An antibody Fv against ribosomal protein bL21

The starting design is an antibody Fv that sits across several strands and adjoining loops of bL21, a protein of the large subunit of the bacterial ribosome. All structures and outcomes described here are computed rather than measured, and real binding may differ.

Target sequence: MFAIIEVGGKQYRVTKSDTIEVEKLKVDSDKEIVLDKVLLFCAEKEVKIGQPYLKEVKVIAQVLGQFKAKKVISFKYRRRKASHSKVGHRQQLTRLKIKEIKSG

Starting design: VH: EVQLVESGGGLVQPGGSLRLSCAASGFTFDGIVIHWVRQAPGKGLEWVASIFHDEGPIYYADSVKGRFTISADTSKNTAYLQMNSLRAEDTAVYYCARIDFNTVHPYVDYWGQGTLVTVSS VL: DIQMTQSPSSLSASVGDRVTITCRASQSSYNTLAWYQQKPGKAPKLLIYSATRLGSGVPSRFSGSRSGTDFTLTISSLQPEDFATYYCQQLSSGLRLTFGQGTKVEIK

Folding the sequences together gives this model.
């Protein structure tokens, strides 16, 4: 059993107990949320594909917290200066644990 | 390298039977859908049947329900199409095709070369 | 079920021409429309997936676009190897593949 969901314009293949990291959501830690943009649902005896979303399928997730991804280093290189300025950028993420996928 | 190789086509009389094989290499069936798609001479592509790995959901086109059986044997990395009660309108090239659901973009990424089935008196 | 209306059914064009093929779906799925090229005696070959994404190894003269349920395959400058039949296709619930009827592109 799995689903493909859309969060923040990106797609994720999820099963029960998976942990995913998505673009930051404005949600409190430890809350359960419903991810209702479900594109595809696959179970033992059926495959459903949304047009574009499956209204009858809900994905329940536990918010584990807000995090910053590993630092991404970019260099600004200038021809007349042999200088490298490291600009650290850390994408803000929300970590979710998939609790349940309901079809219903 | 992903490959699909169909075999088992041939000439058969109406009411006869054939078994097609689709031998897969370069991947395992985990998360893979195998499709059979046929093309009658000079005609377009027509979906026939689908299986989501060896014990998953199975679906048939209405035109073949009750006559065709799709199956898979993961130990042999092979999918099959058992065709019974064949009719003249089943004459076609039969392609094996796959969708990889281990990605978030399911599409047919590989096709076999096809095997010709001719149903004629 | 999704119905696919593909147009034109055939066209004649010269090398170097811009070619546009359209497909209208009665409904759209999230992994919406793929385009395939098929030459005589050969299996179909993926060109475009998810309406706009170029398949691996596919020349950049091929592109796909979408407006609602209207989909377009464009060949920006037709090459001799592009004379083929083109199919649009959607995947729907029940693992059903639905194909357009095809567009034959012939040399003028």
């Amino acid at each position: 059993m799995f689903a493909i969901i859309e969060v923040g314009g990106k797609q994720y293949r999820v099963t029960k107990s998976d942990t995913i990291e998505v673009e930051k959501l404005k949600v409190d830690s430890d809350k359960e949320i419903v991810l209702d943009k479900v594109l595809l649902f696959c179970a033992e005896k059926e495959v459903k594909i949304g047009q574009p979303y499956l209204k009858e399928v809900k994905v329940i997730a536990q918010v584990l917290g807000q995090f910053k991804a590993k630092k991404v280093i970019s260099f600004k290189y200038r021809r007349r200066k042999a200088s490298h300025s490291k600009v650290g950028h850390r994408q803000q993420l929300t970590r979710l644990k998939i609790k349940e996928i309901k079809s219903g | 390298e992903v490959q699909l190789v169909e075999s088992g086509g041939g000439l058969v009389q109406p009411g006869g039977s054939l078994r097609l094989s689709c031998a897969a290499s370069g991947f395992t069936f985990d998360g893979i859908v195998i499709h059979w798609v046929r093309q009658a001479p000079g005609k377009g592509l027509e979906w026939v049947a689908s299986i989501f790995h060896d014990e998953g959901p199975i679906y048939y086109a209405d035109s073949v329900k009750g006559r065709f059986t799709i199956s898979a044997d993961t130990s042999k990395n092979t999918a099959y199409l058992q065709m019974n009660s064949l009719r003249a309108e089943d004459t076609a090239v039969y392609y094996c095709a796959r969708i990889d659901f281990n990605t978030v973009h399911p599409y047919v990424d590989y096709w076999g070369q096809g095997t010709l089935v001719t149903v004629s008196s | 079920d999704i119905q696919m209306t593909q147009s034109p059914s055939s066209l004649s064009a010269s090398v170097g021409d811009r070619v546009t093929i359209t497909c209208r779906a009665s409904q759209s799925s999230y992994n919406t429309l793929a385009w395939y090229q098929q030459k005589p005696g050969k299996a179909p070959k993926l060109l475009i997936y998810s309406a706009t994404r170029l398949g691996s190894g596919v020349p950049s003269r091929f592109s796909g676009s979408r407006s609602g349920t209207d989909f377009t395959l464009t060949i920006s400058s037709l090459q001799p190897e592009d004379f083929a039949t083109y199919y649009c296709q959607q995947l729907s619930s029940g693992l059903r593949l639905t194909f357009g009827q095809g567009t034959k592109v012939e040399i003028k």

Numbering is sequential along each chain and follows no antibody scheme. Binder residues are marked VH or VL, and unmarked residues belong to the target.

VH Phe101 lies on a hydrophobic surface formed by Phe2, Leu40 and Val47, while VL Tyr30 covers Leu39, Leu40 and Ile49. VL Leu91 also meets Ile49, and VL Leu95 meets Val47. The target backbone provides hydrogen bonds, at Val47 to VH Tyr59 and VL Gly94, and at Ile49 to VL Ser93.

The first mutant is VH Pro57Ile, at a CDR-H2 proline that rests against Glu44, Lys45 and Glu46. It should bind more avidly than the starting design, and it becomes the template, the best design so far, on which further replacements are made. The isoleucine lies along Lys45, Glu46 and Val47, while VH Glu55 reaches Cys42 and the backbone of VH Gly56 hydrogen-bonds to Lys45. Removing the proline ring may let the loop settle more closely.

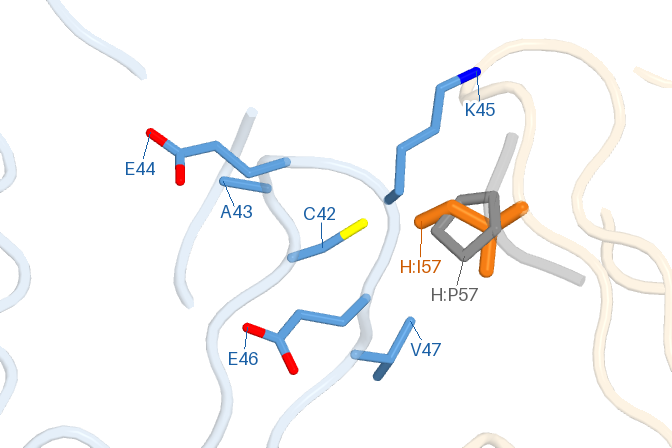
VH Pro57Ile beside Lys45, Glu46 and Val47, with the old side chain gray, the new one orange and target residues blue. Only one of the repeated predictions is pictured each time, with dashes for its possible hydrogen bonds; the discussion ignores those that don't recur across predictions.

VL Ser29Met/Leu95Tyr alters a CDR-L1 serine that grazes Gly50, Gln51 and Pro52, and the CDR-L3 leucine on Val47. The prediction is reduced binding, so the template stays. The Fv adopts a different pose, with the tyrosine on Phe2 and Cys42 and the methionine lacking a steady partner. The larger ring may not fit the leucine's place, although either replacement could be responsible.

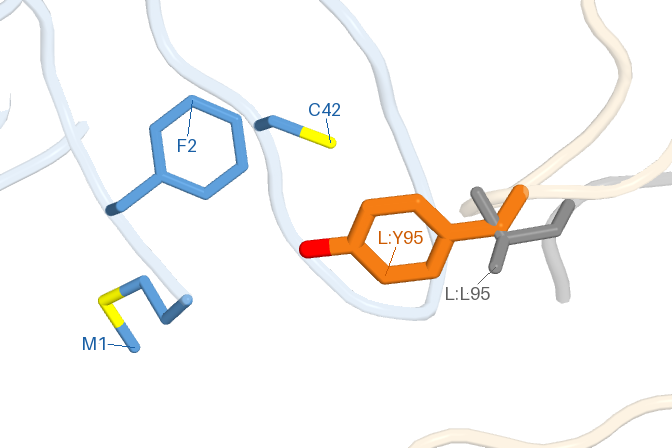
VL Leu95Tyr near Met1, Phe2 and Cys42, with the template overlaid on the mutant's pose.

VL Ser29Pro changes only that serine at the edge of the Gly50 to Pro52 loop. Predicted affinity moves sharply downward, and no reliable pose emerges. Since the serine touches so little, a plausible cause is the constraint that proline puts on the CDR-L1 backbone.

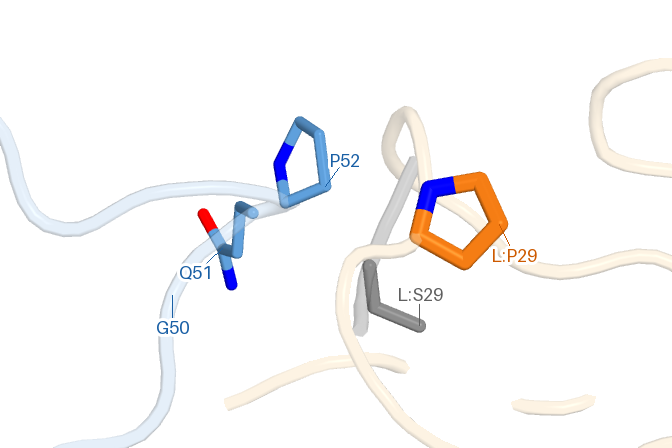
VL Ser29Pro, placed on the template's pose, near Gly50, Gln51 and Pro52.

VL Gly94Asp/Leu95Ile replaces the glycine whose backbone pairs with that of Val47 and the leucine that leans on the same residue. Compared with the template, it is predicted to reduce affinity greatly, and its position on the target is uncertain. The pairing may need a conformation that favors glycine, but the branched isoleucine could also disturb it.

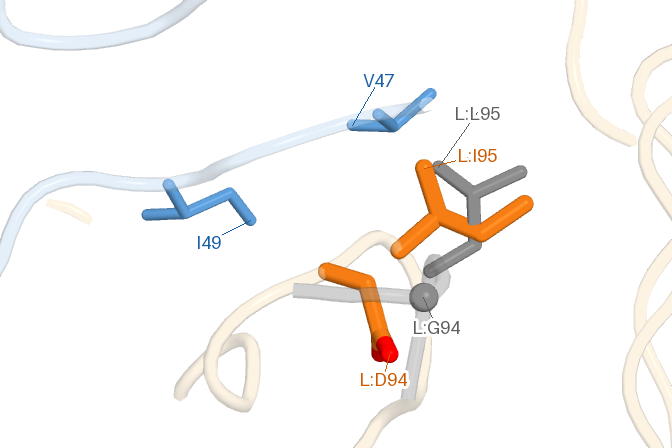
VL Gly94Asp/Leu95Ile with Val47 and Ile49.

In VH Glu55Ser/Asn102Asp, the outgoing glutamate touches Cys42 and hydrogen-bonds to the Met1 backbone, and the asparagine brushes Arg13. Engagement is expected to persist about unchanged, and the pair is not kept. The aspartate forms a salt bridge with Arg13, but the serine makes only glancing contact, and the links from VH Gly56 to Lys45 and VL Gln27 to Gln51 disappear. Gains and losses may cancel.

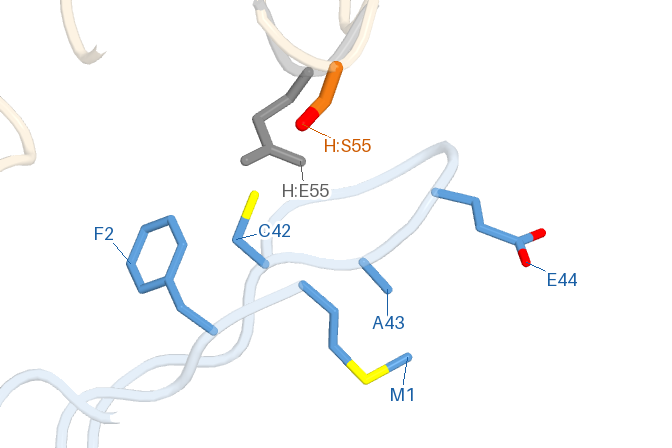
VH Glu55Ser near Met1, Cys42, Ala43 and Glu44.

VL Leu91Ser shortens the CDR-L3 side chain that rests on Ile49. The computed outlook is strongly negative, with no well-defined complex. A small polar serine probably cannot supply the hydrophobic contact that leucine makes with isoleucine.

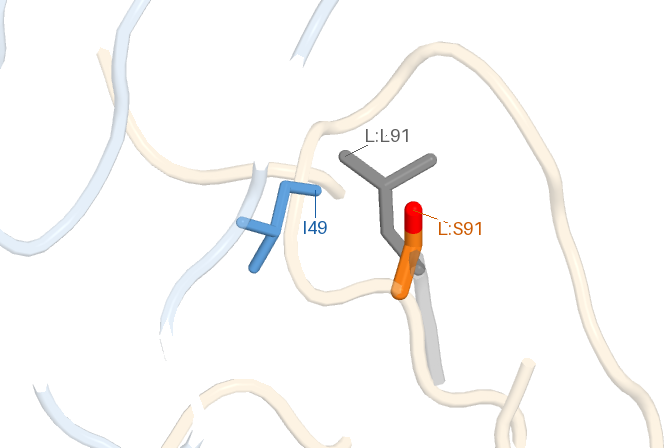
VL Leu91Ser, placed on the template's pose, beside Ile49.

VH Tyr59Arg/VL Gly94Phe changes residues that each hydrogen-bond to the Val47 backbone, the tyrosine also lying against Glu46. This mutant should bind far less avidly than the template, and it cannot be placed with confidence. A phenyl ring may crowd the close approach that glycine allows, though the arginine's share is unknown.

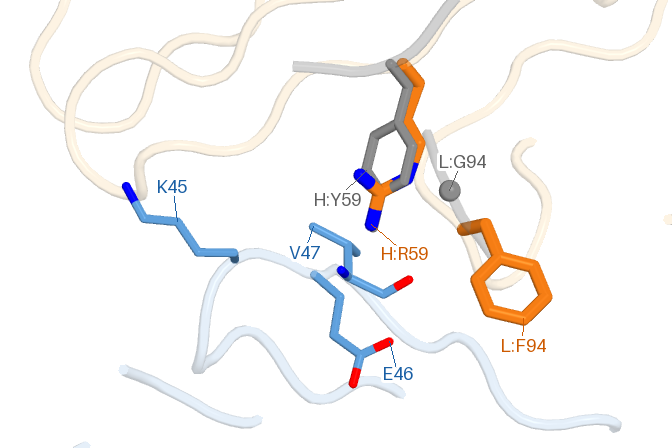
VH Tyr59Arg/VL Gly94Phe, placed on the template's pose, near Lys45, Glu46 and Val47.

VH Thr103Lys replaces a CDR-H3 threonine in marginal contact with Ile4 and Arg13. The prediction is greatly enhanced binding, and this mutant becomes the template. The lysine itself only skims Arg13, so its own contacts do not explain the gain. Around it, VH Phe101 reaches Ile4, VH His105 meets Gln11 and VL Tyr30 hydrogen-bonds to Gln11, while VH Val104 leaves Tyr12 and Arg13 and VH Gly56 releases Lys45. The benefit may come from a reseating of CDR-H3.

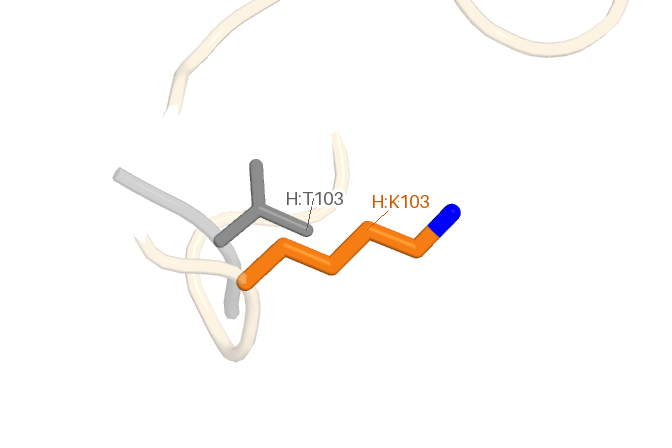
VH Thr103Lys, with no target residue near enough to be drawn.

VL Leu91Gly removes the side chain facing Ile49 altogether. Modelled affinity moves steeply downward, and the pose is unresolved. As with serine, the likely cause is a gap where the leucine covered nonpolar surface.

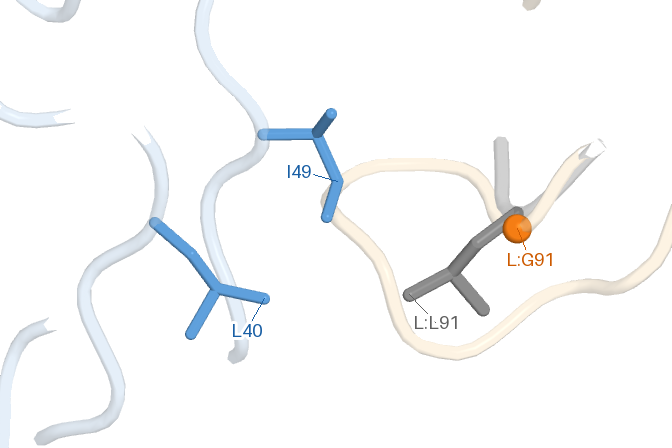
VL Leu91Gly, placed on the template's pose, near Leu40 and Ile49.

VH Phe101Leu alters the residue whose ring spans Phe2, Ile4 and Leu40 and whose backbone hydrogen-bonds to Arg13. It is predicted to reduce affinity far below that of the template, and it yields no dependable pose. Hydrophobicity alone seems insufficient, perhaps because this patch needs the breadth of an aromatic ring.

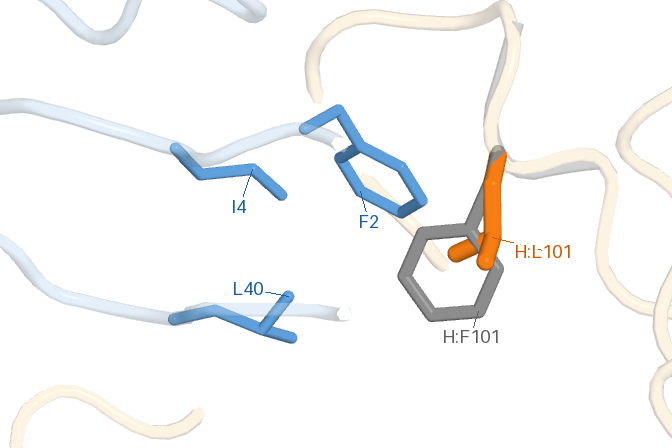
VH Phe101Leu, placed on the template's pose, with Phe2, Ile4 and Leu40.

VH Ile57Arg revisits the CDR-H2 position that now lies against Lys45 and Glu46. Engagement is expected to wane severely, and no clear docking is found. Although Glu46 offers an opposite charge, a long cationic side chain near Lys45 and Lys48 may fit less well than compact isoleucine.

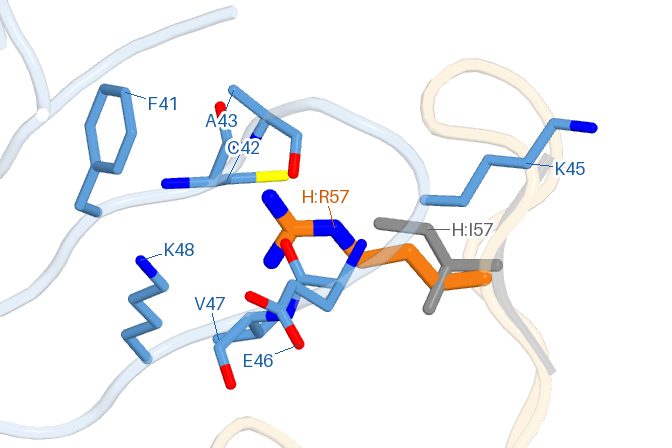
VH Ile57Arg, placed on the template's pose, near Lys45, Glu46, Val47 and Lys48.

VL Ser29Thr adds a methyl group to a serine that, in this template, hydrogen-bonds to the Gly50 backbone. The predicted outlook is neutral, and serine is retained. Threonine makes the same bond, presumably because it keeps the hydroxyl. Added contacts from VL Tyr30 to Ile49 and from VL Gly94 to Val47 bring no evident advantage.

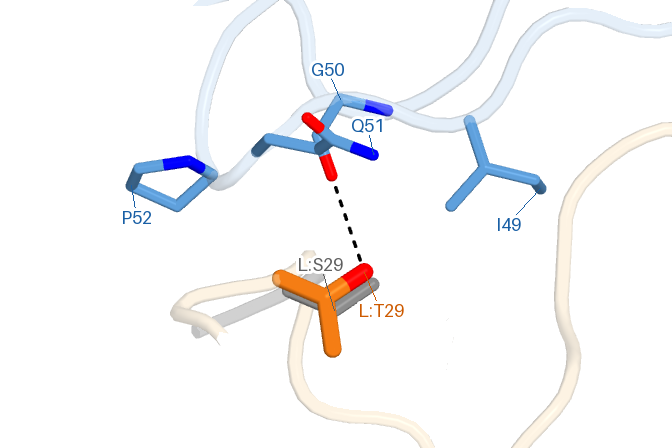
VL Ser29Thr beside Ile49, Gly50, Gln51 and Pro52.

VL Ser93Arg enlarges a CDR-L3 residue that now only grazes Ile49. The mutant should bind much less avidly than the template. Arginine touches Ile49 just as lightly, so the contacts leave the loss unexplained.

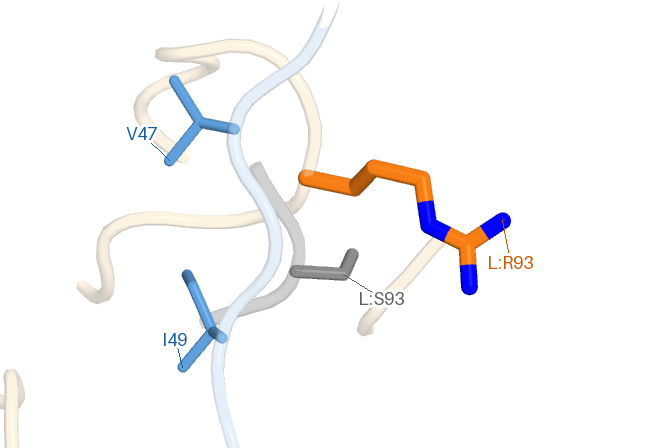
VL Ser93Arg near Val47 and Ile49.

VH Tyr59His/Lys103Arg exchanges the tyrosine bonded to the Val47 backbone and the lysine that skims Arg13. The prediction is greatly reduced binding. Histidine finds no lasting partner, and arginine only brushes Ile4 and Arg13. The contacts with Ile4 and Gln11 that arrived with the lysine vanish, which casts suspicion on the arginine without isolating it.

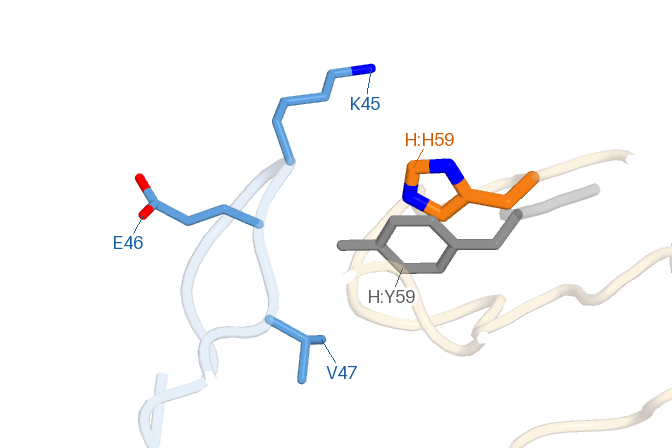
VH Tyr59His near Lys45, Glu46 and Val47.

VH Val104Thr/VL Leu91His replaces a valine that holds Gln11 through packing and a backbone hydrogen bond, together with the leucine on Ile49. Computed affinity moves a long way downward. Histidine still lies on Ile49, but threonine keeps only faint contacts, VL Tyr30 leaves Gln11 and VH Phe101 leaves Ile4. Added polarity at either site could be the cause.

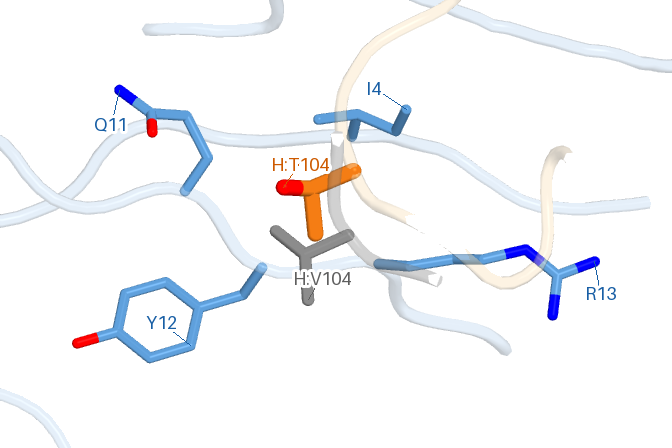
VH Val104Thr with Ile4, Gln11, Tyr12 and Arg13.

VL Tyr30Leu changes a residue that covers Ile4, Gln11, Leu39 and Leu40, hydrogen-bonds to Gln11 and pairs its backbone with that of Gly50. Relative to the template, it is predicted to reduce affinity markedly. Leucine reaches only Pro52, and new contacts from VL Gln27 to Gln51 and VL Asn31 to Leu39 apparently do not compensate. The site probably suits tyrosine because it offers both nonpolar surface and a polar partner.

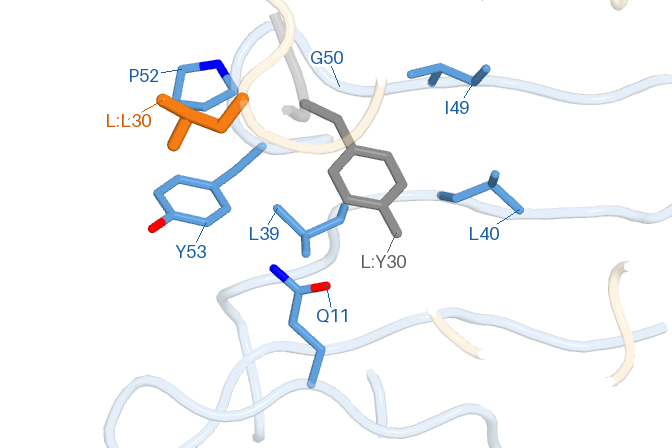
VL Tyr30Leu among Gln11, Leu39, Leu40, Gly50 and Pro52.

VH Tyr59Ala/VL Asn31Phe trims the tyrosine bonded to the Val47 backbone and replaces a CDR-L1 asparagine with no stable target contact. Engagement is expected to intensify, and both replacements enter the template. The alanine has no steady partner, whereas the phenylalanine spreads over Ile4, Gln11, Leu39 and Leu40. VH Glu55 shifts its hydrogen bonding from Met1 to the backbone of Glu44 and Lys45, while VH Phe52 leaves Phe2 and VH Phe101 leaves Ile4. The new aromatic packing is a plausible source of the gain, but the adjustment of CDR-H2 may contribute as well.

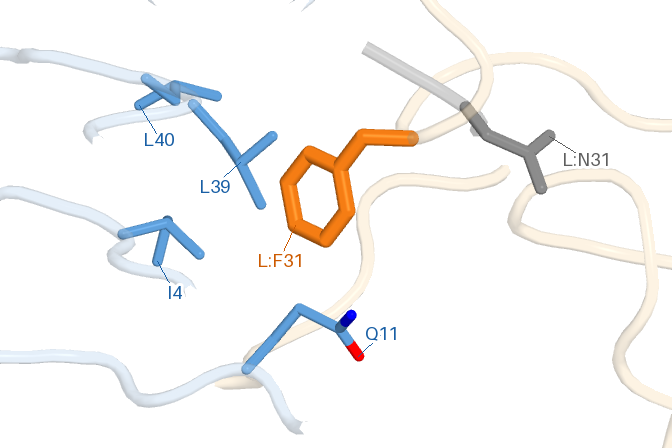
VL Asn31Phe with Ile4, Gln11, Leu39 and Leu40.

VH Phe52Leu/VL Ser29Leu alters a ring resting on Cys42 and a serine now just brushing Gly50 and Pro52. The predicted outlook is neutral, and the template stands. VH Leu52 scarcely reaches Cys42, VL Leu29 settles on Gln51, and VL Tyr30 loses its hydrogen bond to Gln11. Both positions may be tolerant, or their effects may offset each other.

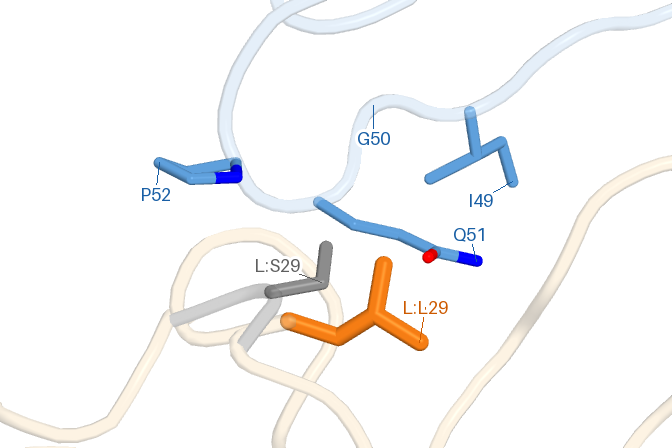
VL Ser29Leu near Gly50, Gln51 and Pro52.

The best design overall carries VH Pro57Ile/Tyr59Ala/Thr103Lys and VL Asn31Phe. It is predicted to bind far better than the starting design, with a confidently modelled interface.

Final design: VH: EVQLVESGGGLVQPGGSLRLSCAASGFTFDGIVIHWVRQAPGKGLEWVASIFHDEGIIAYADSVKGRFTISADTSKNTAYLQMNSLRAEDTAVYYCARIDFNKVHPYVDYWGQGTLVTVSS VL: DIQMTQSPSSLSASVGDRVTITCRASQSSYFTLAWYQQKPGKAPKLLIYSATRLGSGVPSRFSGSRSGTDFTLTISSLQPEDFATYYCQQLSSGLRLTFGQGTKVEIK

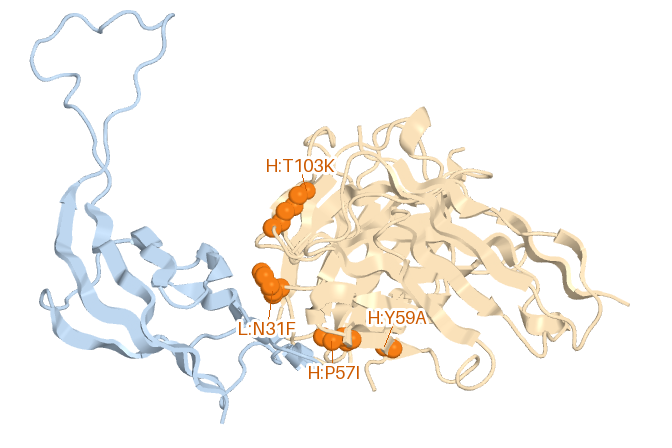
The whole final complex, with the target pale blue, the binder pale orange and the side chains that differ from the start as orange spheres.

On this target, the predictions favor aromatic cover of the hydrophobic surface formed by Phe2, Ile4, Leu39 and Leu40. VH Phe101, VL Tyr30 and VL Phe31 provide it, with the tyrosine also hydrogen-bonding to Glu6 and Gln11, although VL Phe31 is assessed only together with VH Ala59. They also favor aliphatic side chains along the neighboring stretch, with VL Leu91 on Ile49 and VH Ile57 on Lys45 to Val47. Lysine is preferred at VH position 103, apparently for an indirect effect on its loop. The case for keeping VL Gly94 and VL Leu95 against Val47, and VH Val104 against Gln11, rests on paired replacements.

The predictions disfavor leucine in place of the rings at VH 101 or VL 30, a small residue at VL 91, arginine at VH 57 or VL 93, and proline at VL 29. They leave some latitude for threonine or leucine at VL 29 and for leucine at VH 52, and the hydrogen bond from VH Tyr59 appears dispensable, at least when VL Phe31 is present.